Scientist: A target glutamate sits on a strand in the middle of this site, with binder arginines gathered around it. The target is an RCK N-terminal domain-containing protein from Candidatus Dojkabacteria.

Its sequence is: MVIKLENNNVSIKGKDVSVLIVTTGSTARKFADDIILSGKRVEVSESSFLVANPGEYEIKDVFVYALDTNESDEANIFSVLLEDVQVVYLNADTSEIDKSIVGQIGEDHILIMDFADDKNLDKRLKLVSDFDPAVFIPVTQDDTLAKKIANELGTDLPERESKLKYSDTDFTDDEQSMAIALLSK

The starting minibinder, 68 residues long, is: MIYEAVVVVDPDGNILSYRRPGNPGLLPEEIRERIREKAKEKAREKAKEIDLSLYDRLAIEVEVDLDE

The two are predicted to dock like this:
Amino acid sequence: MVIKLENNNVSIKGKDVSVLIVTTGSTARKFADDIILSGKRVEVSESSFLVANPGEYEIKDVFVYALDTNESDEANIFSVLLEDVQVVYLNADTSEIDKSIVGQIGEDHILIMDFADDKNLDKRLKLVSDFDPAVFIPVTQDDTLAKKIANELGTDLPERESKLKYSDTDFTDDEQSMAIALLSK
Amino acid sequence: MIYEAVVVVDPDGNILSYRRPGNPGLLPEEIRERIREKAKEKAREKAKEIDLSLYDRLAIEVEVDLDE
């Protein structure tokens, strides 16, 4: 799969399917990817599938678990299983998740978090430890905030990449330490 | 126990999407998979009674009882 930012949104592309996760920083208003994940109602093309409400979904062999932990009737967490790679996304307003809910989401290869700002940073970085992903991708264009996140996690700040490529074989090493990755716009 | 689901089909009767609405419960993954597969089976059966050529996409509501 290929992960990149498109109009400040998270693009996840498989062989035969495109998934777009709408972030708070989106510069687009209409979306045409096969699967659109957004806690808020957005305009999508007629051929797209919008996932906004909590639920369990299967679309084009992509499994999506959409959860509302804020009692908002809007999904704030998406778990996406695509080509045997599990990606968990937490929106910018997600600062606390009950550990039993973390266990239900299960083992995640990649954790993506939207950092619209530094609010609740300590609580939000605790979620990274609770999920214990193989790869952590903080979404922020603020280089000062990105450096602060890396420092708090005790890691070096990587260079921004235009795209990240993963396959299921990248996640077979149980002894691998968490990596941090950054995407450029 | 009865579970509600929605299955979307195309004019050829192919399944385009499956959805079980509401915050996902604390169901084991094996049970969730059984619900999903039965929902698809029921949707395919219901689709046989409908002229699918009238629709680009048809949402079919089904109820799943795992004890059937």

What kind of evidence is there?

Colleague: The structures and every gain or loss in binding are computed, and no measurement confirms them.

Scientist: What does S17A do, on the binder's second strand?

Colleague: S17A is predicted to bind more tightly and becomes the best design so far. Serine lies against target F49 and I59, and alanine keeps the F49 contact. Removing a hydroxyl probably suits this hydrophobic patch.

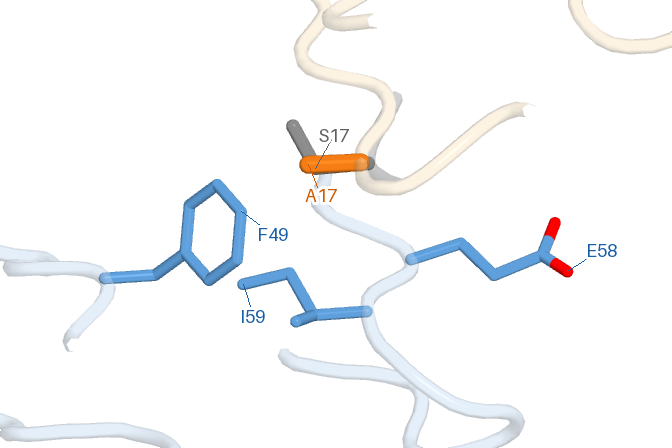
S17A beside target F49, E58 and I59, with the old side chain gray, the new one orange and target residues blue. Here and below, any dashes link polar atoms that lie close in one sampled model; a bond that most other predictions lack is treated as absent in the text.

Scientist: Building on that, what about R36I in the first helix?

Colleague: R36I scores far below the best design so far and is dropped. Isoleucine still touches target E58 and F63, but cannot make arginine's salt bridges to E56 and E58. That loss apparently outweighs new contacts from binder Y18 and R20.

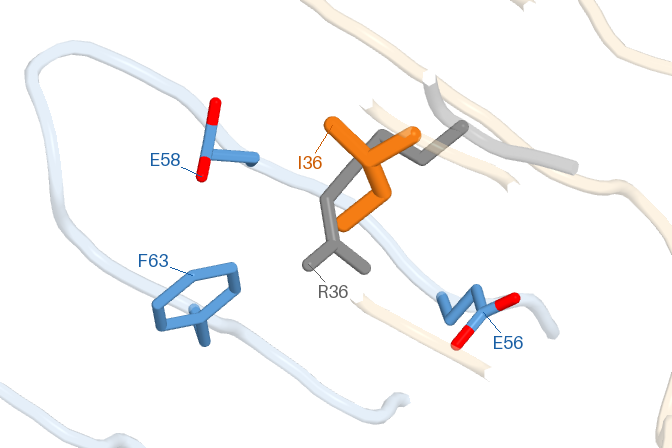
R36I with target E56, E58 and F63.

Scientist: And R32I, one helical turn earlier?

Colleague: R32I performs about the same in silico, so arginine stays. Isoleucine remains against target E56 but gives up the salt bridge, along with packing and a hydrogen bond to target Y65. The contacts don't explain why this costs so little.

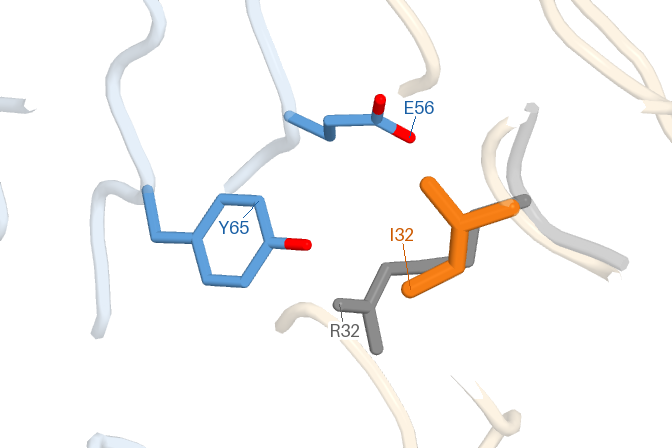
R32I with target E56 and Y65.

Scientist: What happens with G25F, in the loop before that helix?

Colleague: With G25F the modelled interface improves, and the swap is kept. Glycine only grazes target Q104. Phenylalanine settles against target Y65, L67, Q104 and I105, and its backbone hydrogen-bonds to Q104. Covering this mostly hydrophobic surface seems worth losing binder N23's hydrogen bond to target D68 and binder R36's salt bridge to target E56.

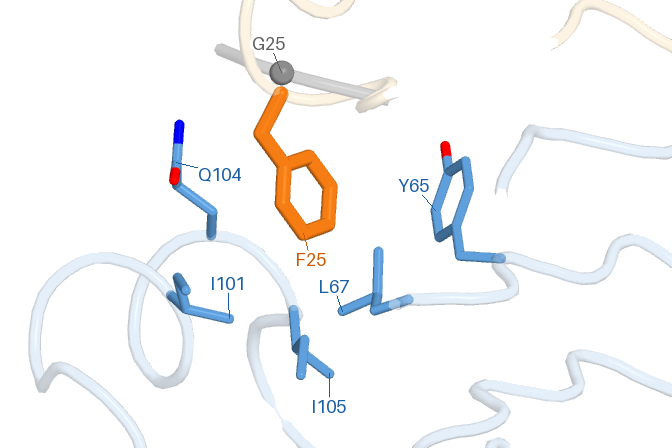
G25F with target Y65, L67, I101, Q104 and I105.

Scientist: With S17A+G25F as the best design so far, how does R19M fare?

Colleague: R19M scores about level and isn't adopted. Either side chain at this second-strand position rests on target Y57, suggesting that the contact doesn't need a charge.

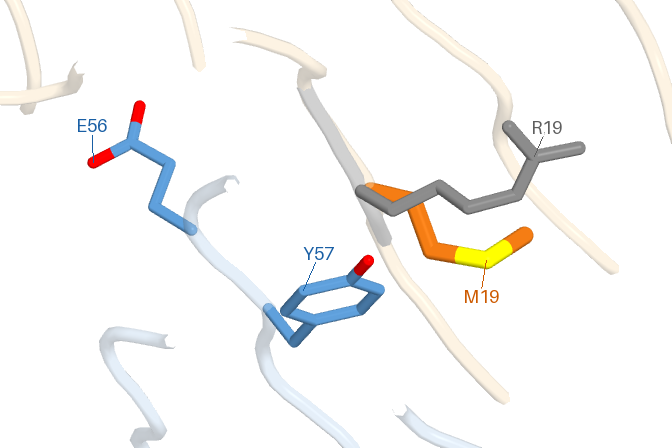
R19M with target E56 and Y57.

Scientist: What about R20W, next door?

Colleague: R20W is predicted to destabilize the complex greatly and is rejected. Tryptophan preserves the backbone hydrogen bond with target E56 but loses arginine's packing and salt bridge there. Binder G22 also loses its backbone bonds to target P54 and G55, so the bulky ring may disturb the adjoining loop. Binder R36 regains its bridge to target E56, evidently without compensating.

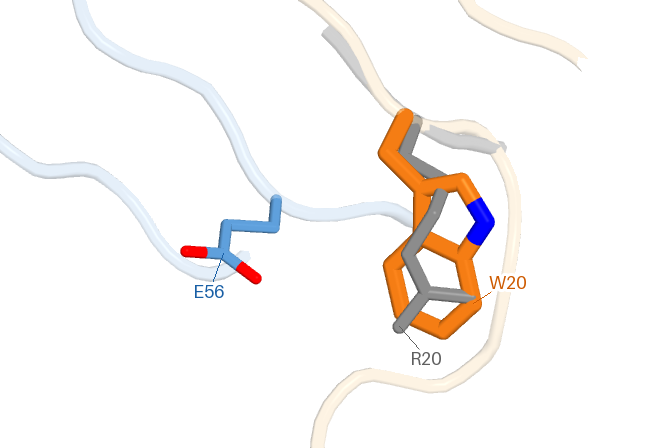
R20W with target E56.

Scientist: And L16I, earlier on that strand?

Colleague: L16I leaves predicted binding essentially unchanged, so leucine remains. Both isomers offer hydrophobic contact to target F49. The mutant adds a backbone hydrogen bond with target K60, with no evident benefit.

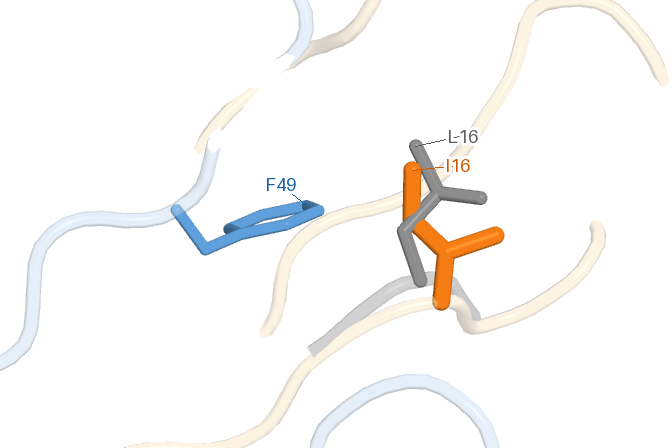
L16I with target F49.

Scientist: How does K38R do, in the first helix?

Colleague: K38R makes little difference in silico and is set aside. The charge is conserved, and neither residue consistently reaches the target.

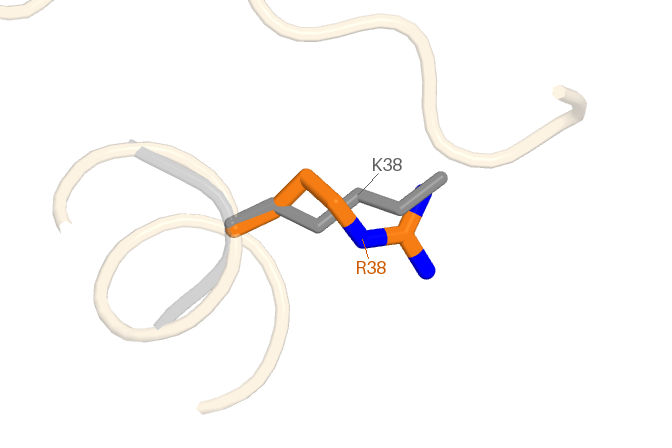
K38R, with no target residue near enough to draw.

Scientist: What about V6T, on the first strand?

Colleague: V6T roughly ties with the best design so far, which keeps its valine. Threonine introduces a hydroxyl within a similar shape, and neither has lasting contact with the target.

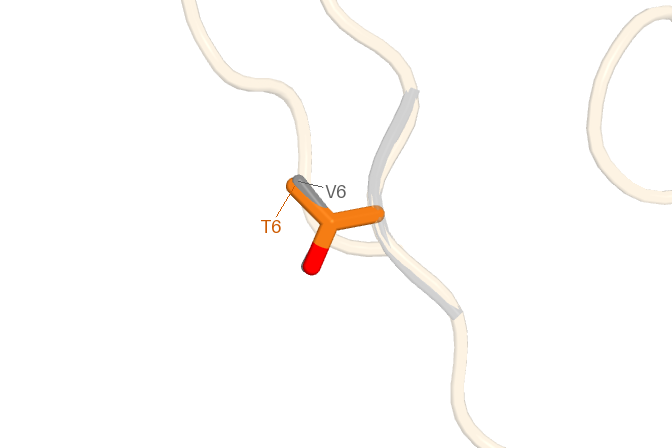
V6T, with no target residue within drawing range.

Scientist: And V8T, along the same strand?

Colleague: The modelled interface holds steady with V8T, which isn't carried forward. Valine touches target F49, and so does threonine, perhaps because it has the same branched shape.

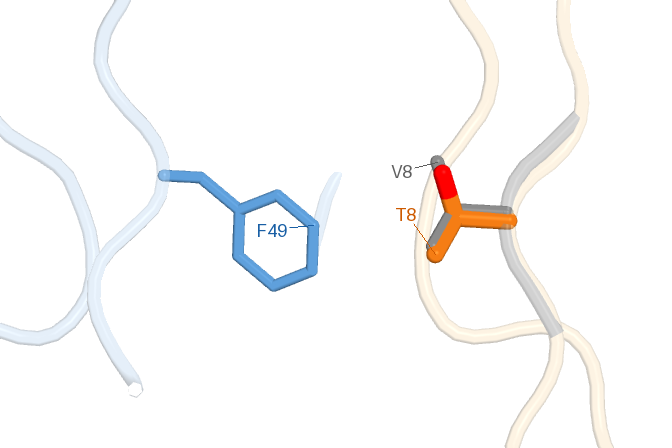
V8T with target F49.

Scientist: Back in the helix, what does R32F do?

Colleague: R32F underperforms badly in silico and is discarded. Phenylalanine touches target E56 but loses the salt bridge and the hydrogen bond to target Y65. Isoleucine loses those too without penalty, so charge alone can't be the reason. The rigid ring may fit poorly, and binder R20 does stop packing against target E56.

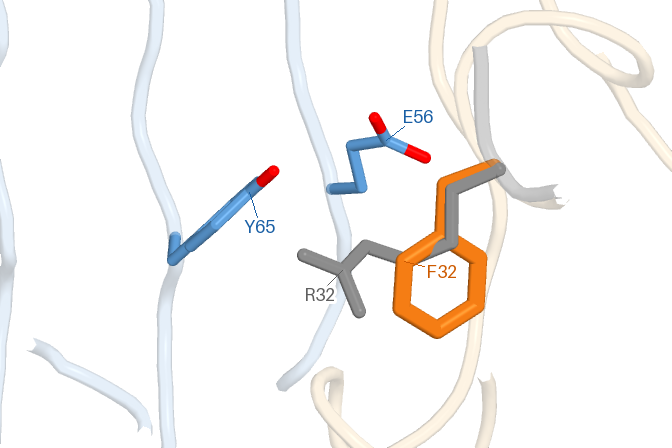
R32F with target E56 and Y65.

Scientist: How about P24N, in the loop?

Colleague: P24N is predicted to bind more weakly, so proline stays. Proline nestles against target E56, Y65 and L67, whereas asparagine finds no stable partner. Binder N23 gains contacts with target P54 and D68, but binder F25 loses its hydrogen bond to target Q104.

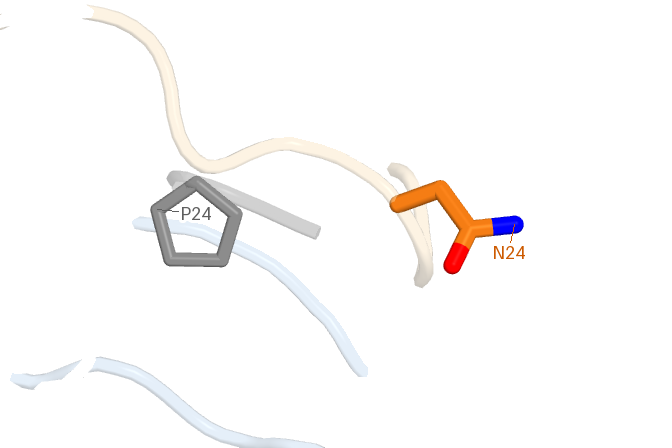
P24N, with the old binder overlaid on the new pose and no target residue near enough to draw.

Scientist: What does A17E do on the second strand?

Colleague: The modelled interface deteriorates sharply with A17E, and alanine is retained. In the best design so far, alanine touches both target F49 and I59. Glutamate does too, but binder V8 and L16 lose contact with target F49. A longer, charged side chain probably sits badly on this hydrophobic patch.

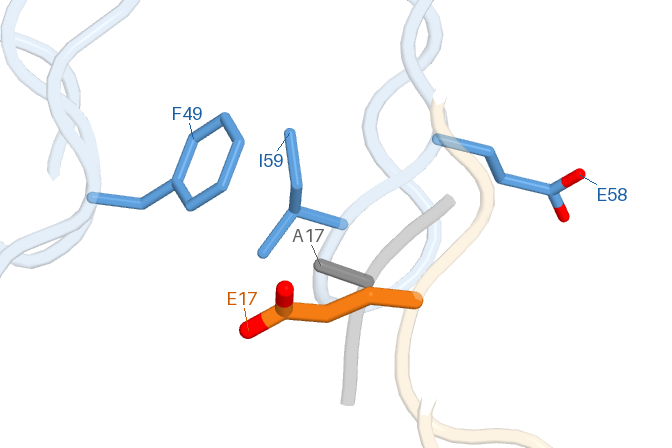
A17E with target F49, E58 and I59.

Scientist: And P24S?

Colleague: P24S scores below the best design so far and is dropped. Like asparagine, serine loses proline's contacts, and binder F25's bond to target Q104 disappears again. Proline's ring plausibly provides both a packing surface and stiffness that positions the loop.

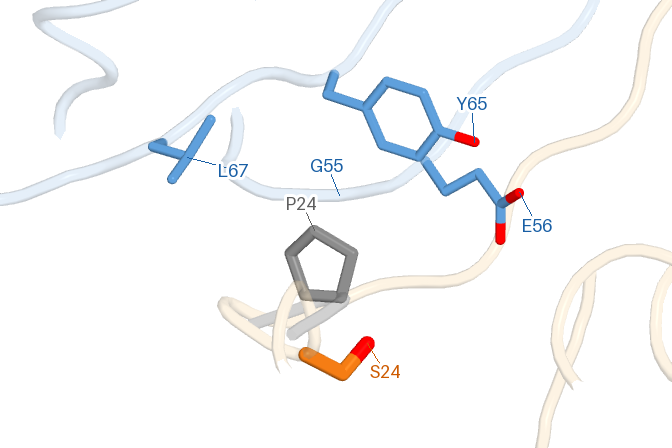
P24S with target G55, E56, Y65 and L67.

Scientist: What about A17I?

Colleague: A17I is predicted to bind far more weakly and isn't kept. Isoleucine meets target F49 and I59 as alanine does, yet binder V8 and L16 again come away from target F49. Since a hydrophobic residue shares glutamate's problem, size is the likely cause.

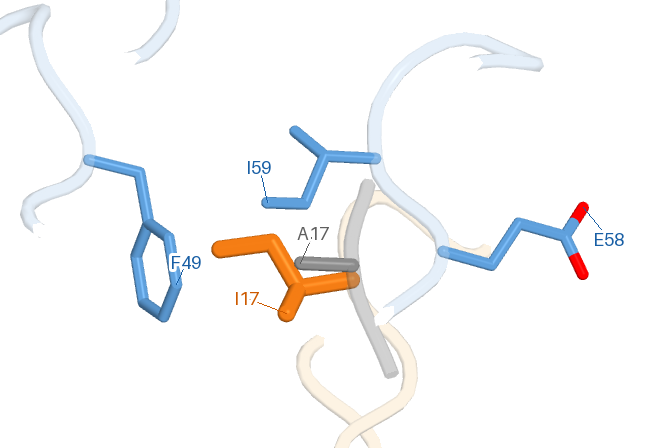
A17I with target F49, E58 and I59.

Scientist: Which design comes out best overall?

Colleague: S17A+G25F, which far outperforms the starting design in silico and has a confidently predicted interface.

Its sequence is: MIYEAVVVVDPDGNILAYRRPGNPFLLPEEIRERIREKAKEKAREKAKEIDLSLYDRLAIEVEVDLDE

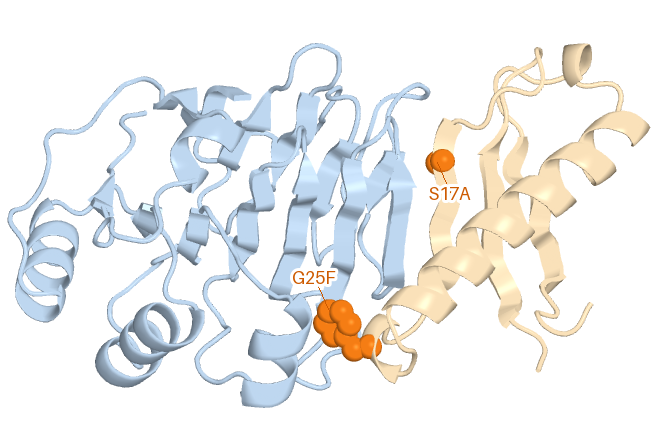
The final complex, with the target pale blue, the binder pale orange and the side chains changed by S17A+G25F as orange spheres.

Scientist: So what does this target want from a binder?

Colleague: The predictions favor backbone pairing from binder Y18 and R20 to target E58 and E56, continued by binder G22 onto target P54 and G55. They favor positive side chains around those glutamates, especially binder R20 and R36. Binder K40 also bridges to target E58, though no mutant tests it, while position 32 accepts arginine or isoleucine.

On the hydrophobic patches, the models prefer a small, nonpolar alanine at binder 17 against target F49 and I59, and proline at 24 with phenylalanine at 25 over target Y65 and L67. The swaps tried at binder 6, 8, 16, 19 and 38 change little. The predictions argue against larger residues at binder 17, aromatic rings at 20 or 32, small polar replacements at 24, and removing the charge at 36.